Student: The target is the head-to-tail stopper from Acadianvirus: MKWHRDANGVYTSGPFTVQHHAHAGGFWTADGPHVKACSWPTKRQAQIDAGQAASARAADPNVTPVVGDVVMVSGTRRGQITAIMRGDREPLYCIVFARGRKLCLFRREIEVIVP

The starting binder is a nanobody: QVQLQESGGGLVQAGGSLRLSCAASGGDVEDMIMAWFRQAPGKAREFAAGIRPLGITTDYEDSVKGRFTISRDNAKNTMYLQMNSLKPEDTAVYYCAAVDSTYYGSGRDEKDYKYWGKGTQVTVSS

The predicted pose of the binder on its target:
Amino acid sequence: MKWHRDANGVYTSGPFTVQHHAHAGGFWTADGPHVKACSWPTKRQAQIDAGQAASARAADPNVTPVVGDVVMVSGTRRGQITAIMRGDREPLYCIVFARGRKLCLFRREIEVIVP
Amino acid sequence: QVQLQESGGGLVQAGGSLRLSCAASGGDVEDMIMAWFRQAPGKAREFAAGIRPLGITTDYEDSVKGRFTISRDNAKNTMYLQMNSLKPEDTAVYYCAAVDSTYYGSGRDEKDYKYWGKGTQVTVSS
């Protein structure tokens, strides 16, 4: 699972965030889909918590994707969901791939993977 | 500006096979939704088969399912329709059509499609 530190000092990976809270003696939280509502003494522990949620989501073929999810398409193309649109009968997931290519795909056409 | 050109139509006896081609120029169609529509004499133009971006999934009208196979070769910028076990009721003008993947329709309505070929005649004799 790959983490990136943003301009506000928040760590992000796909739809997940890990951040420090200075109050109450200082602690770390993980946020994102299926994350447990827990605080941790260290960044690493919060990142492990987010990683467990990410692994559970990737193991579930019926999971509802969210904006920020990293996906595999056709087993070979890695992309990230940037928007979810209302389709005729089902949602369309708009995905950005390498070099800025974009596709809008149905749930059955994508696989949610660990960021 | 995508331009589509069908080929491979002709006269064939019932039970025979044809392979239609739809060559695209002026743009890359790998990332597009593409389809074959057909128009029998005196009838409305109707969906026959569709293929989604990257060739991930296909869709078929019930009357052609199991007999027709839609595919694409993205290196050649070309879509195909393999038509087997042809019947006289398959006689029609066949059109290829395309639209960008950001379109959110079912892919079965002719109004879903922006780019159209001129059509190729398929005639199945008994």

Where do they meet?

Tutor: The site lies mostly on target strands, where hydrophobic Val73, Met85, Leu92, Phe97 and Leu103 sit among charged Arg77, Arg101 and Lys102, with Glu109 on a nearby helix. All three nanobody CDR loops take part. Numbering runs sequentially along each chain, not by an antibody scheme. The structures and effects we discuss are a model's predictions, plausible but untested by experiment.

Student: What happens on changing binder threonine 57 to glutamine?

Tutor: Thr57, in CDR2, rests against target Glu109 and hydrogen bonds to it. Predicted affinity hardly moves, so the starting design remains the parent, the best so far on which substitutions are made. Gln57 only grazes target Arg108 and Glu109, suggesting that the hydrogen bond is dispensable.

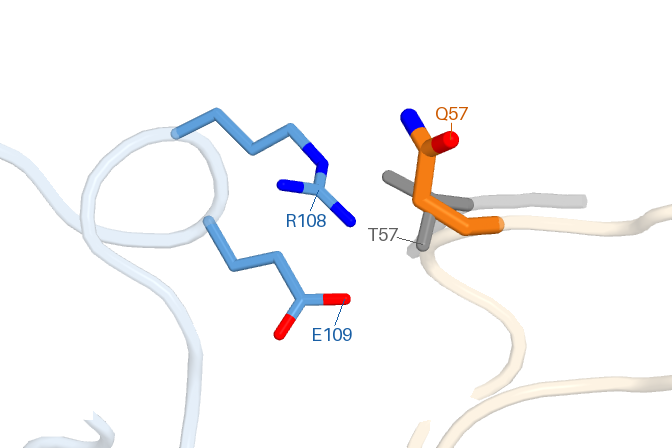
Threonine 57 to glutamine beside target Arg108 and Glu109, with the old side chain gray, the new one orange and target residues blue. Each close-up shows one of several predicted models, with close polar atoms joined by dashes; some don't hold up in repeat predictions, and the text doesn't count them.

Student: What about proline 53 to isoleucine with serine 101 to asparagine?

Tutor: Pro53 in CDR2 lies against target Leu103, while Ser101 in CDR3 skims target Lys102, Leu103 and Cys104. The pair is expected to hurt. The model cannot place this design reliably, so contacts offer no explanation, and neither substitution can be blamed alone.

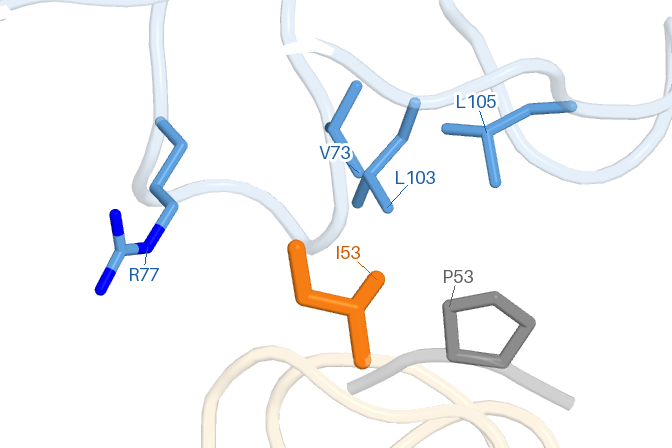
Proline 53 to isoleucine, with target Val73, Arg77, Leu103 and Leu105.

Student: And aspartate 31 to tryptophan?

Tutor: Asp31, in CDR1, forms salt bridges with target Arg77 and Arg101 and touches Leu103. Predicted affinity rises, and this design becomes the parent. Trp31 lies against all of those residues and reaches target Phe97. Elsewhere, binder Leu54 gains contact with target Val73, and binder Ile56 with target Ser74. A broad ring covering hydrophobic residues and the arginines' long side chains is probably worth more here than the salt bridges.

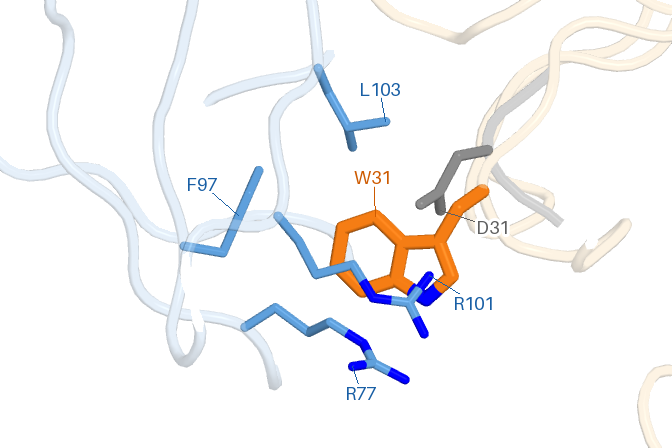
Aspartate 31 to tryptophan, with target Arg77, Phe97, Arg101 and Leu103.

Student: How does serine 101 to methionine fare alongside tyrosine 104 to tryptophan?

Tutor: In this parent, Ser101 hydrogen bonds to the backbone of target Lys102 and pairs backbone to backbone with Cys104. Tyr104, also in CDR3, sits against target Met85 and Leu92. Predicted affinity is about level, and the parent stays. Met101 finds no lasting contact, Trp104 only brushes Leu92, and binder Ser106 loses its backbone hydrogen bond to target Asp88. The contacts do not explain why these losses cost so little.

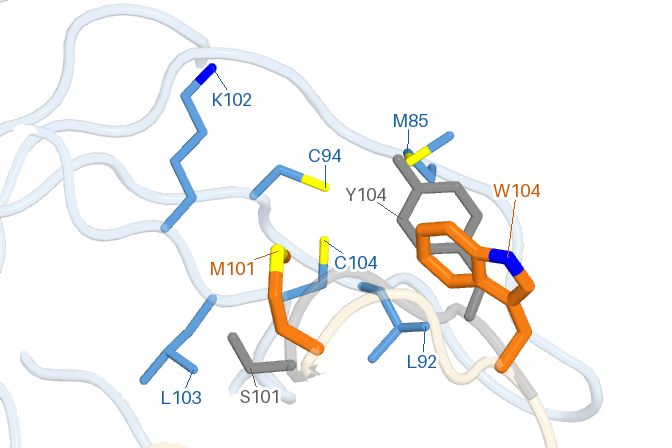
Tyrosine 104 to tryptophan and serine 101 to methionine, with target Met85, Leu92, Lys102 and Cys104.

Student: What does serine 101 to methionine do alone?

Tutor: It replaces the same serine, bonded to target Lys102 and Cys104. It is expected neither to help nor to hurt, and is not kept. Met101 makes only glancing contact with Lys102, so the serine hydroxyl seems unnecessary.

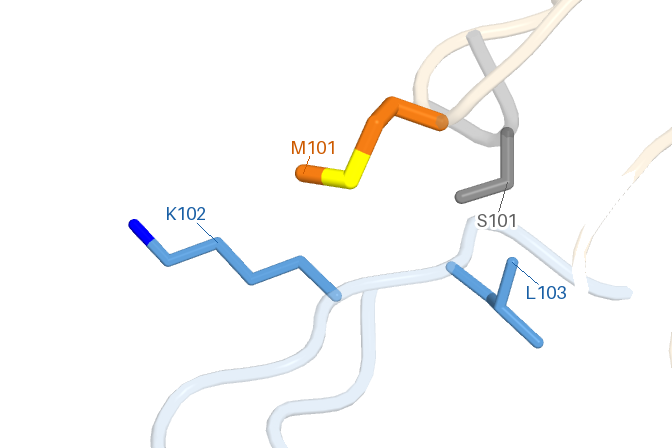
Serine 101 to methionine, with target Lys102 and Leu103.

Student: Suppose we change isoleucine 56 to glycine and tyrosine 104 to phenylalanine?

Tutor: Ile56, in CDR2, contacts target Ser74, Leu105 and Glu109, and Tyr104 meets target Met85 and Leu92. Together the substitutions are expected to help, and both enter the parent. Gly56 has no stable contact, Phe104 stays against Leu92, and binder Leu54 now reaches target Phe97. Glycine may let CDR2 settle differently, or a ring without a hydroxyl may suit the hydrophobic patch. Their contributions cannot be separated.

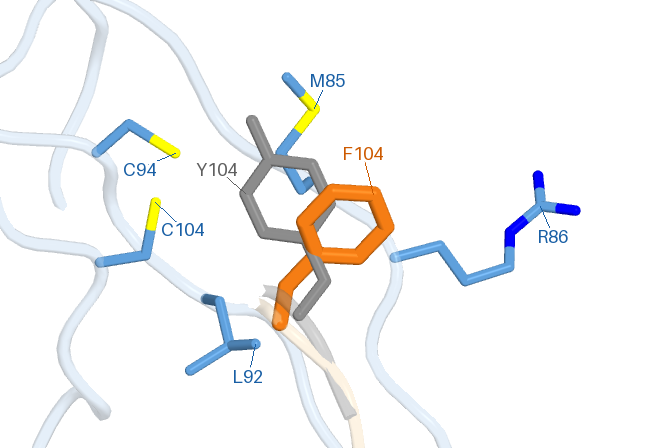
Tyrosine 104 to phenylalanine, with target Met85, Arg86, Leu92, Cys94 and Cys104.

Student: What about proline 53 to glutamate?

Tutor: Pro53 still rests on target Leu103. Predicted affinity falls sharply. No dependable arrangement of the complex emerges, so any reason is conjecture: a charge beside leucine may be costly, and proline's rigid ring may support the loop's shape.

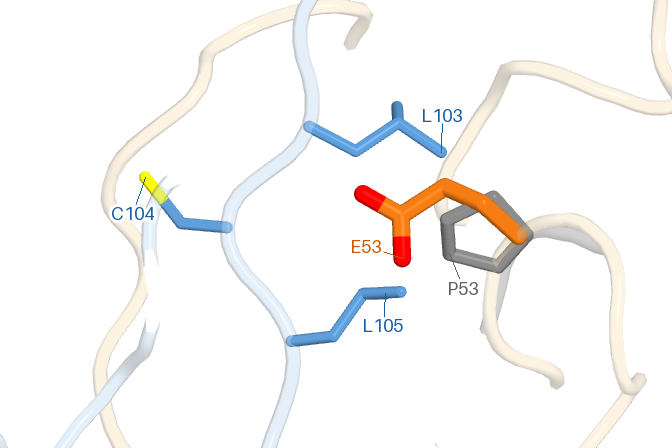
Proline 53 to glutamate, with target Leu103, Cys104 and Leu105.

Student: And proline 53 to glutamate together with glycine 55 to tyrosine?

Tutor: Besides that proline's contact with target Leu103, the parent has a hydrogen bond from its Gly55 backbone to target Ser74. Predicted affinity falls, though less steeply than with glutamate alone. Glu53 lies against Leu103, and Tyr55 against target Glu109. The tyrosine's contact may offset some of the damage, but the parent stands.

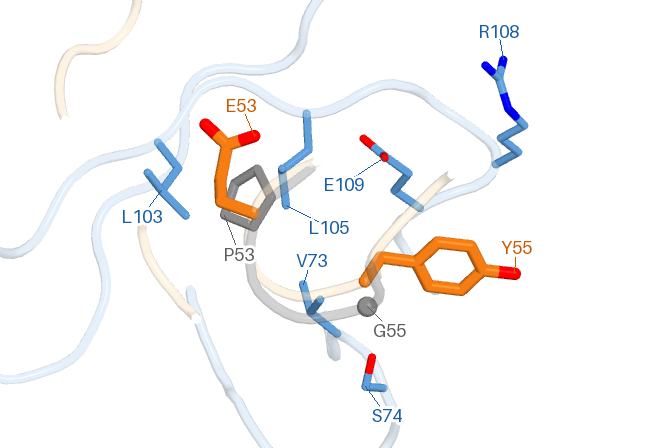
Proline 53 to glutamate and glycine 55 to tyrosine, with target Ser74, Leu103, Leu105 and Glu109.

Student: How about leucine 54 to arginine?

Tutor: Leu54, in CDR2, nestles among target Val73, Arg77, Phe97 and Leu103. This substitution is expected to hurt badly. The model gives no trustworthy placement, but a positive charge plausibly fits poorly in a hydrophobic patch bordered by the target's own arginine.

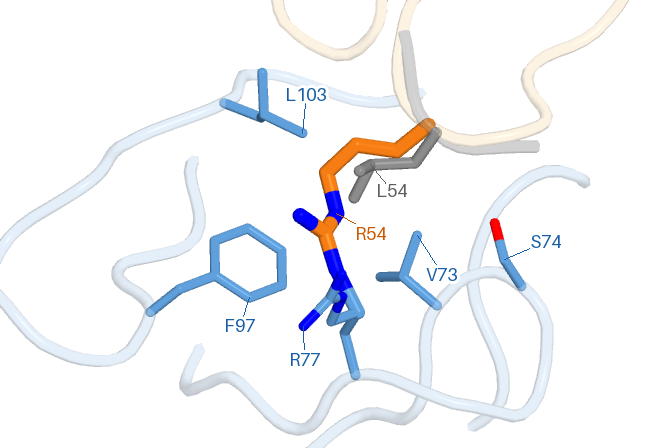
Leucine 54 to arginine, with target Val73, Arg77, Phe97 and Leu103.

Student: What follows from serine 101 to glycine?

Tutor: In the current parent, Ser101 shares a backbone hydrogen bond with target Cys104. With glycine, predicted affinity rises, giving a new parent. The bond persists, as it needs no side chain, and binder Thr102 gains contact with target Leu103. Since bulky methionine makes little difference here, glycine's backbone freedom is a likelier explanation than size alone.

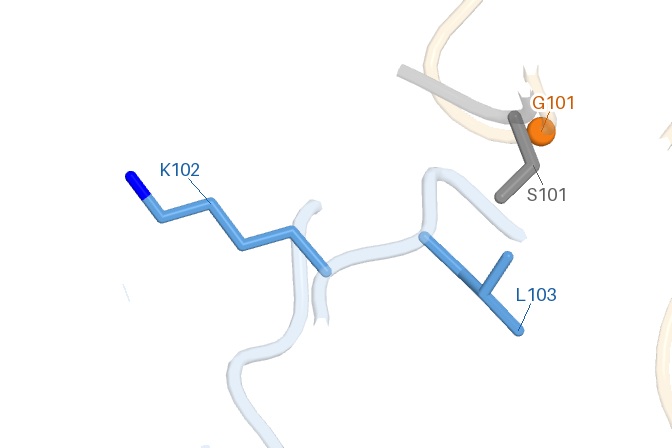
Serine 101 to glycine, with target Lys102 and Leu103.

Student: And arginine 52 to lysine?

Tutor: Arg52, in CDR2, hydrogen bonds to the backbone of target Cys104, lies against Phe106 and Glu109, and forms a salt bridge with that glutamate. There is a large fall in predicted affinity. Lys52 scarcely reaches Phe106 and Glu109. Charge alone appears insufficient: arginine's longer reach and flat, branched tip can engage several partners at once.

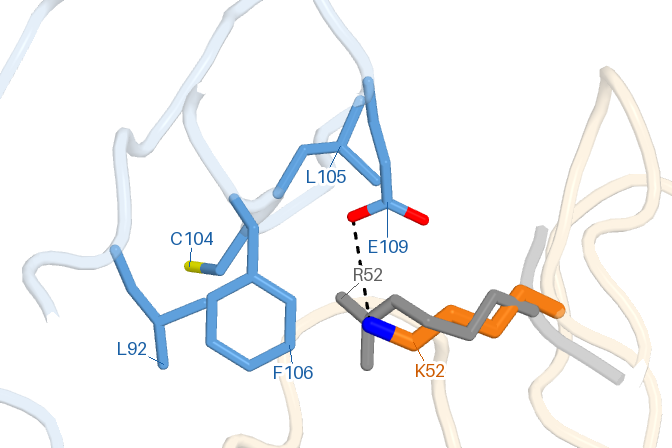
Arginine 52 to lysine, with target Cys104, Phe106 and Glu109.

Student: What about glycine 101 to alanine with serine 106 to alanine?

Tutor: Both CDR3 residues make backbone hydrogen bonds, Gly101 to target Cys104 and Ser106 to target Asp88. The combination is expected to hurt. Ala101 keeps its bond, but Ala106 has no persistent contact, and binder Thr102 loses target Leu103. Either substitution could be shifting the loop.

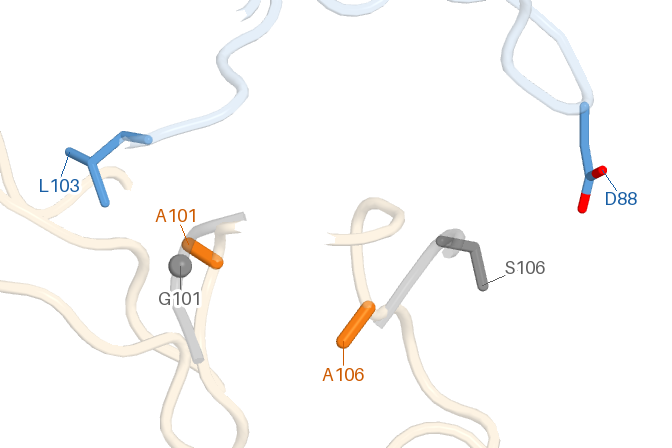
Glycine 101 to alanine and serine 106 to alanine, with target Asp88 and Leu103.

Student: And glycine 101 to serine with threonine 102 to glycine?

Tutor: Gly101 bonds to target Cys104, while Thr102 leans on target Lys102 and Leu103. Predicted affinity falls for this design. Ser101 hydrogen bonds to the Lys102 backbone and touches Leu103, but Gly102 only skims Lys102. Undoing the favorable glycine at 101 may account for the fall, so the threonine's share is uncertain.

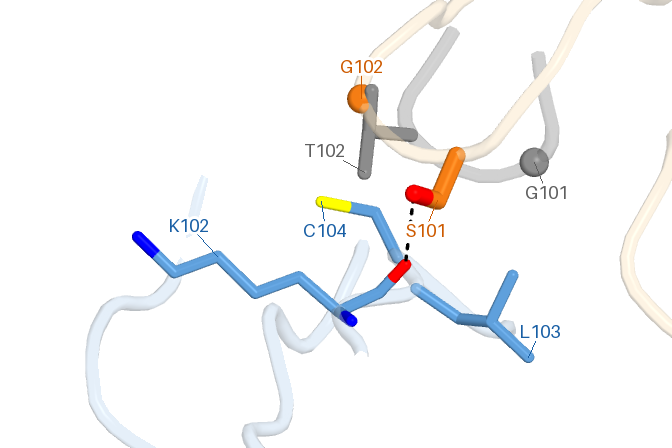
Glycine 101 to serine and threonine 102 to glycine, with target Lys102, Leu103 and Cys104.

Student: How do phenylalanine 104 to tyrosine and serine 106 to tyrosine fare together?

Tutor: Here Phe104 covers target Met85 and Leu92, and the Ser106 backbone bonds to target Asp88. Predicted affinity is essentially unchanged, so neither is kept. Tyr104 touches Met85 and Leu92 only lightly, while Tyr106 lies against target Arg89 and Phe106 and hydrogen bonds to Glu90. Gains at one position may balance losses at the other.

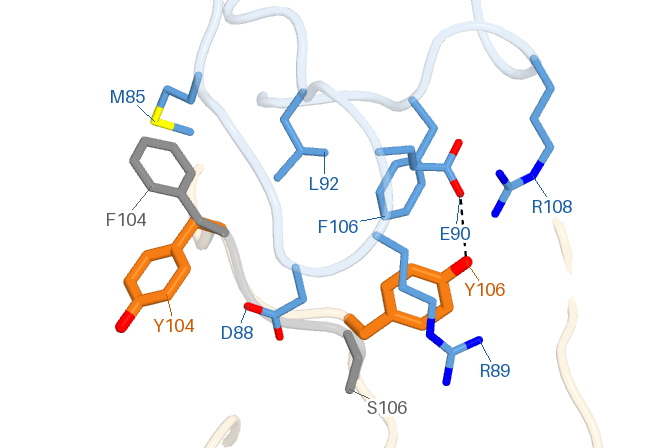
Phenylalanine 104 to tyrosine and serine 106 to tyrosine, with target Met85, Asp88, Arg89, Glu90, Leu92 and Phe106.

Student: What does threonine 102 to serine do?

Tutor: Thr102 contacts target Lys102 and Leu103. The expected effect is neutral, and the parent stays. Ser102 retains only Lys102, suggesting that the Leu103 contact is not essential and may not be why Gly101 is favored.

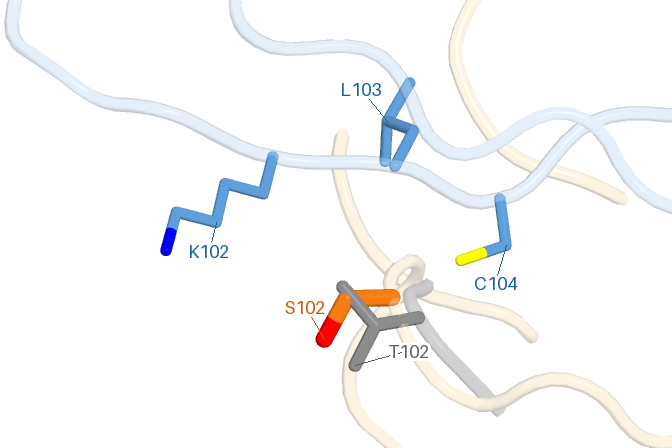
Threonine 102 to serine, with target Lys102, Leu103 and Cys104.

Student: And leucine 54 to valine?

Tutor: Leu54 touches target Val73, Arg77, Phe97 and Leu103. Predicted affinity holds roughly steady, and leucine is retained. Val54 keeps all but Phe97. Set beside the arginine result, this suggests that hydrophobic character matters more than exact size.

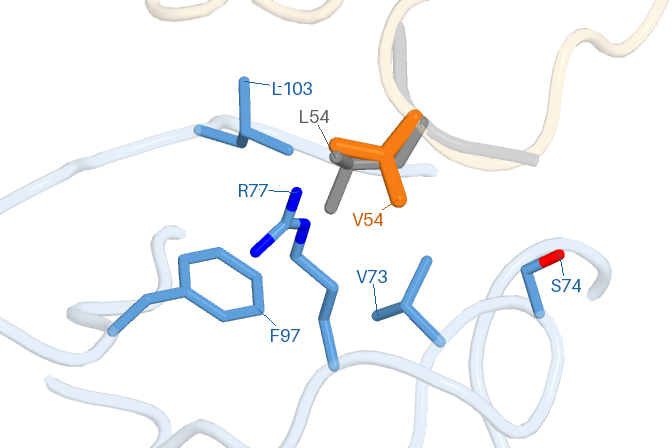
Leucine 54 to valine, with target Val73, Arg77, Phe97 and Leu103.

Student: Which design comes out best overall?

Tutor: The one carrying aspartate 31 to tryptophan, isoleucine 56 to glycine, serine 101 to glycine and tyrosine 104 to phenylalanine. Its predicted affinity is far above the starting design's, though confidence in the modelled interface is moderate.

Its sequence is: QVQLQESGGGLVQAGGSLRLSCAASGGDVEWMIMAWFRQAPGKAREFAAGIRPLGGTTDYEDSVKGRFTISRDNAKNTMYLQMNSLKPEDTAVYYCAAVDGTYFGSGRDEKDYKYWGKGTQVTVSS

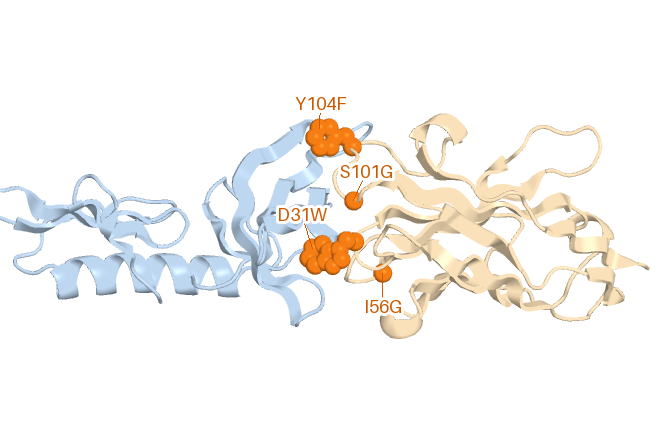
The whole final complex, with the target pale blue, the binder pale orange and side chains that differ from the start as orange spheres.

Student: So what does this target want from a binder?

Tutor: The predictions favor hydrophobic cover around target Phe97 and Leu103: tryptophan at binder position 31, proline at 53, and leucine or valine at 54. At the edge, binder Asp28 and Glu30 form salt bridges with target Arg101 and Arg77, respectively. Position 52 calls for arginine, linking the target's Cys104 backbone, Phe106 and Glu109.

In CDR3, they favor glycine at 101, its backbone paired with target Cys104, and threonine or serine at 102. An aromatic ring at 104 faces target Met85 and Leu92, with phenylalanine's advantage seen only alongside glycine at 56. Position 57 appears more forgiving. The things to avoid are lysine at 52, replacing the proline at 53, and bringing charge into the hydrophobic patch through 53 or 54.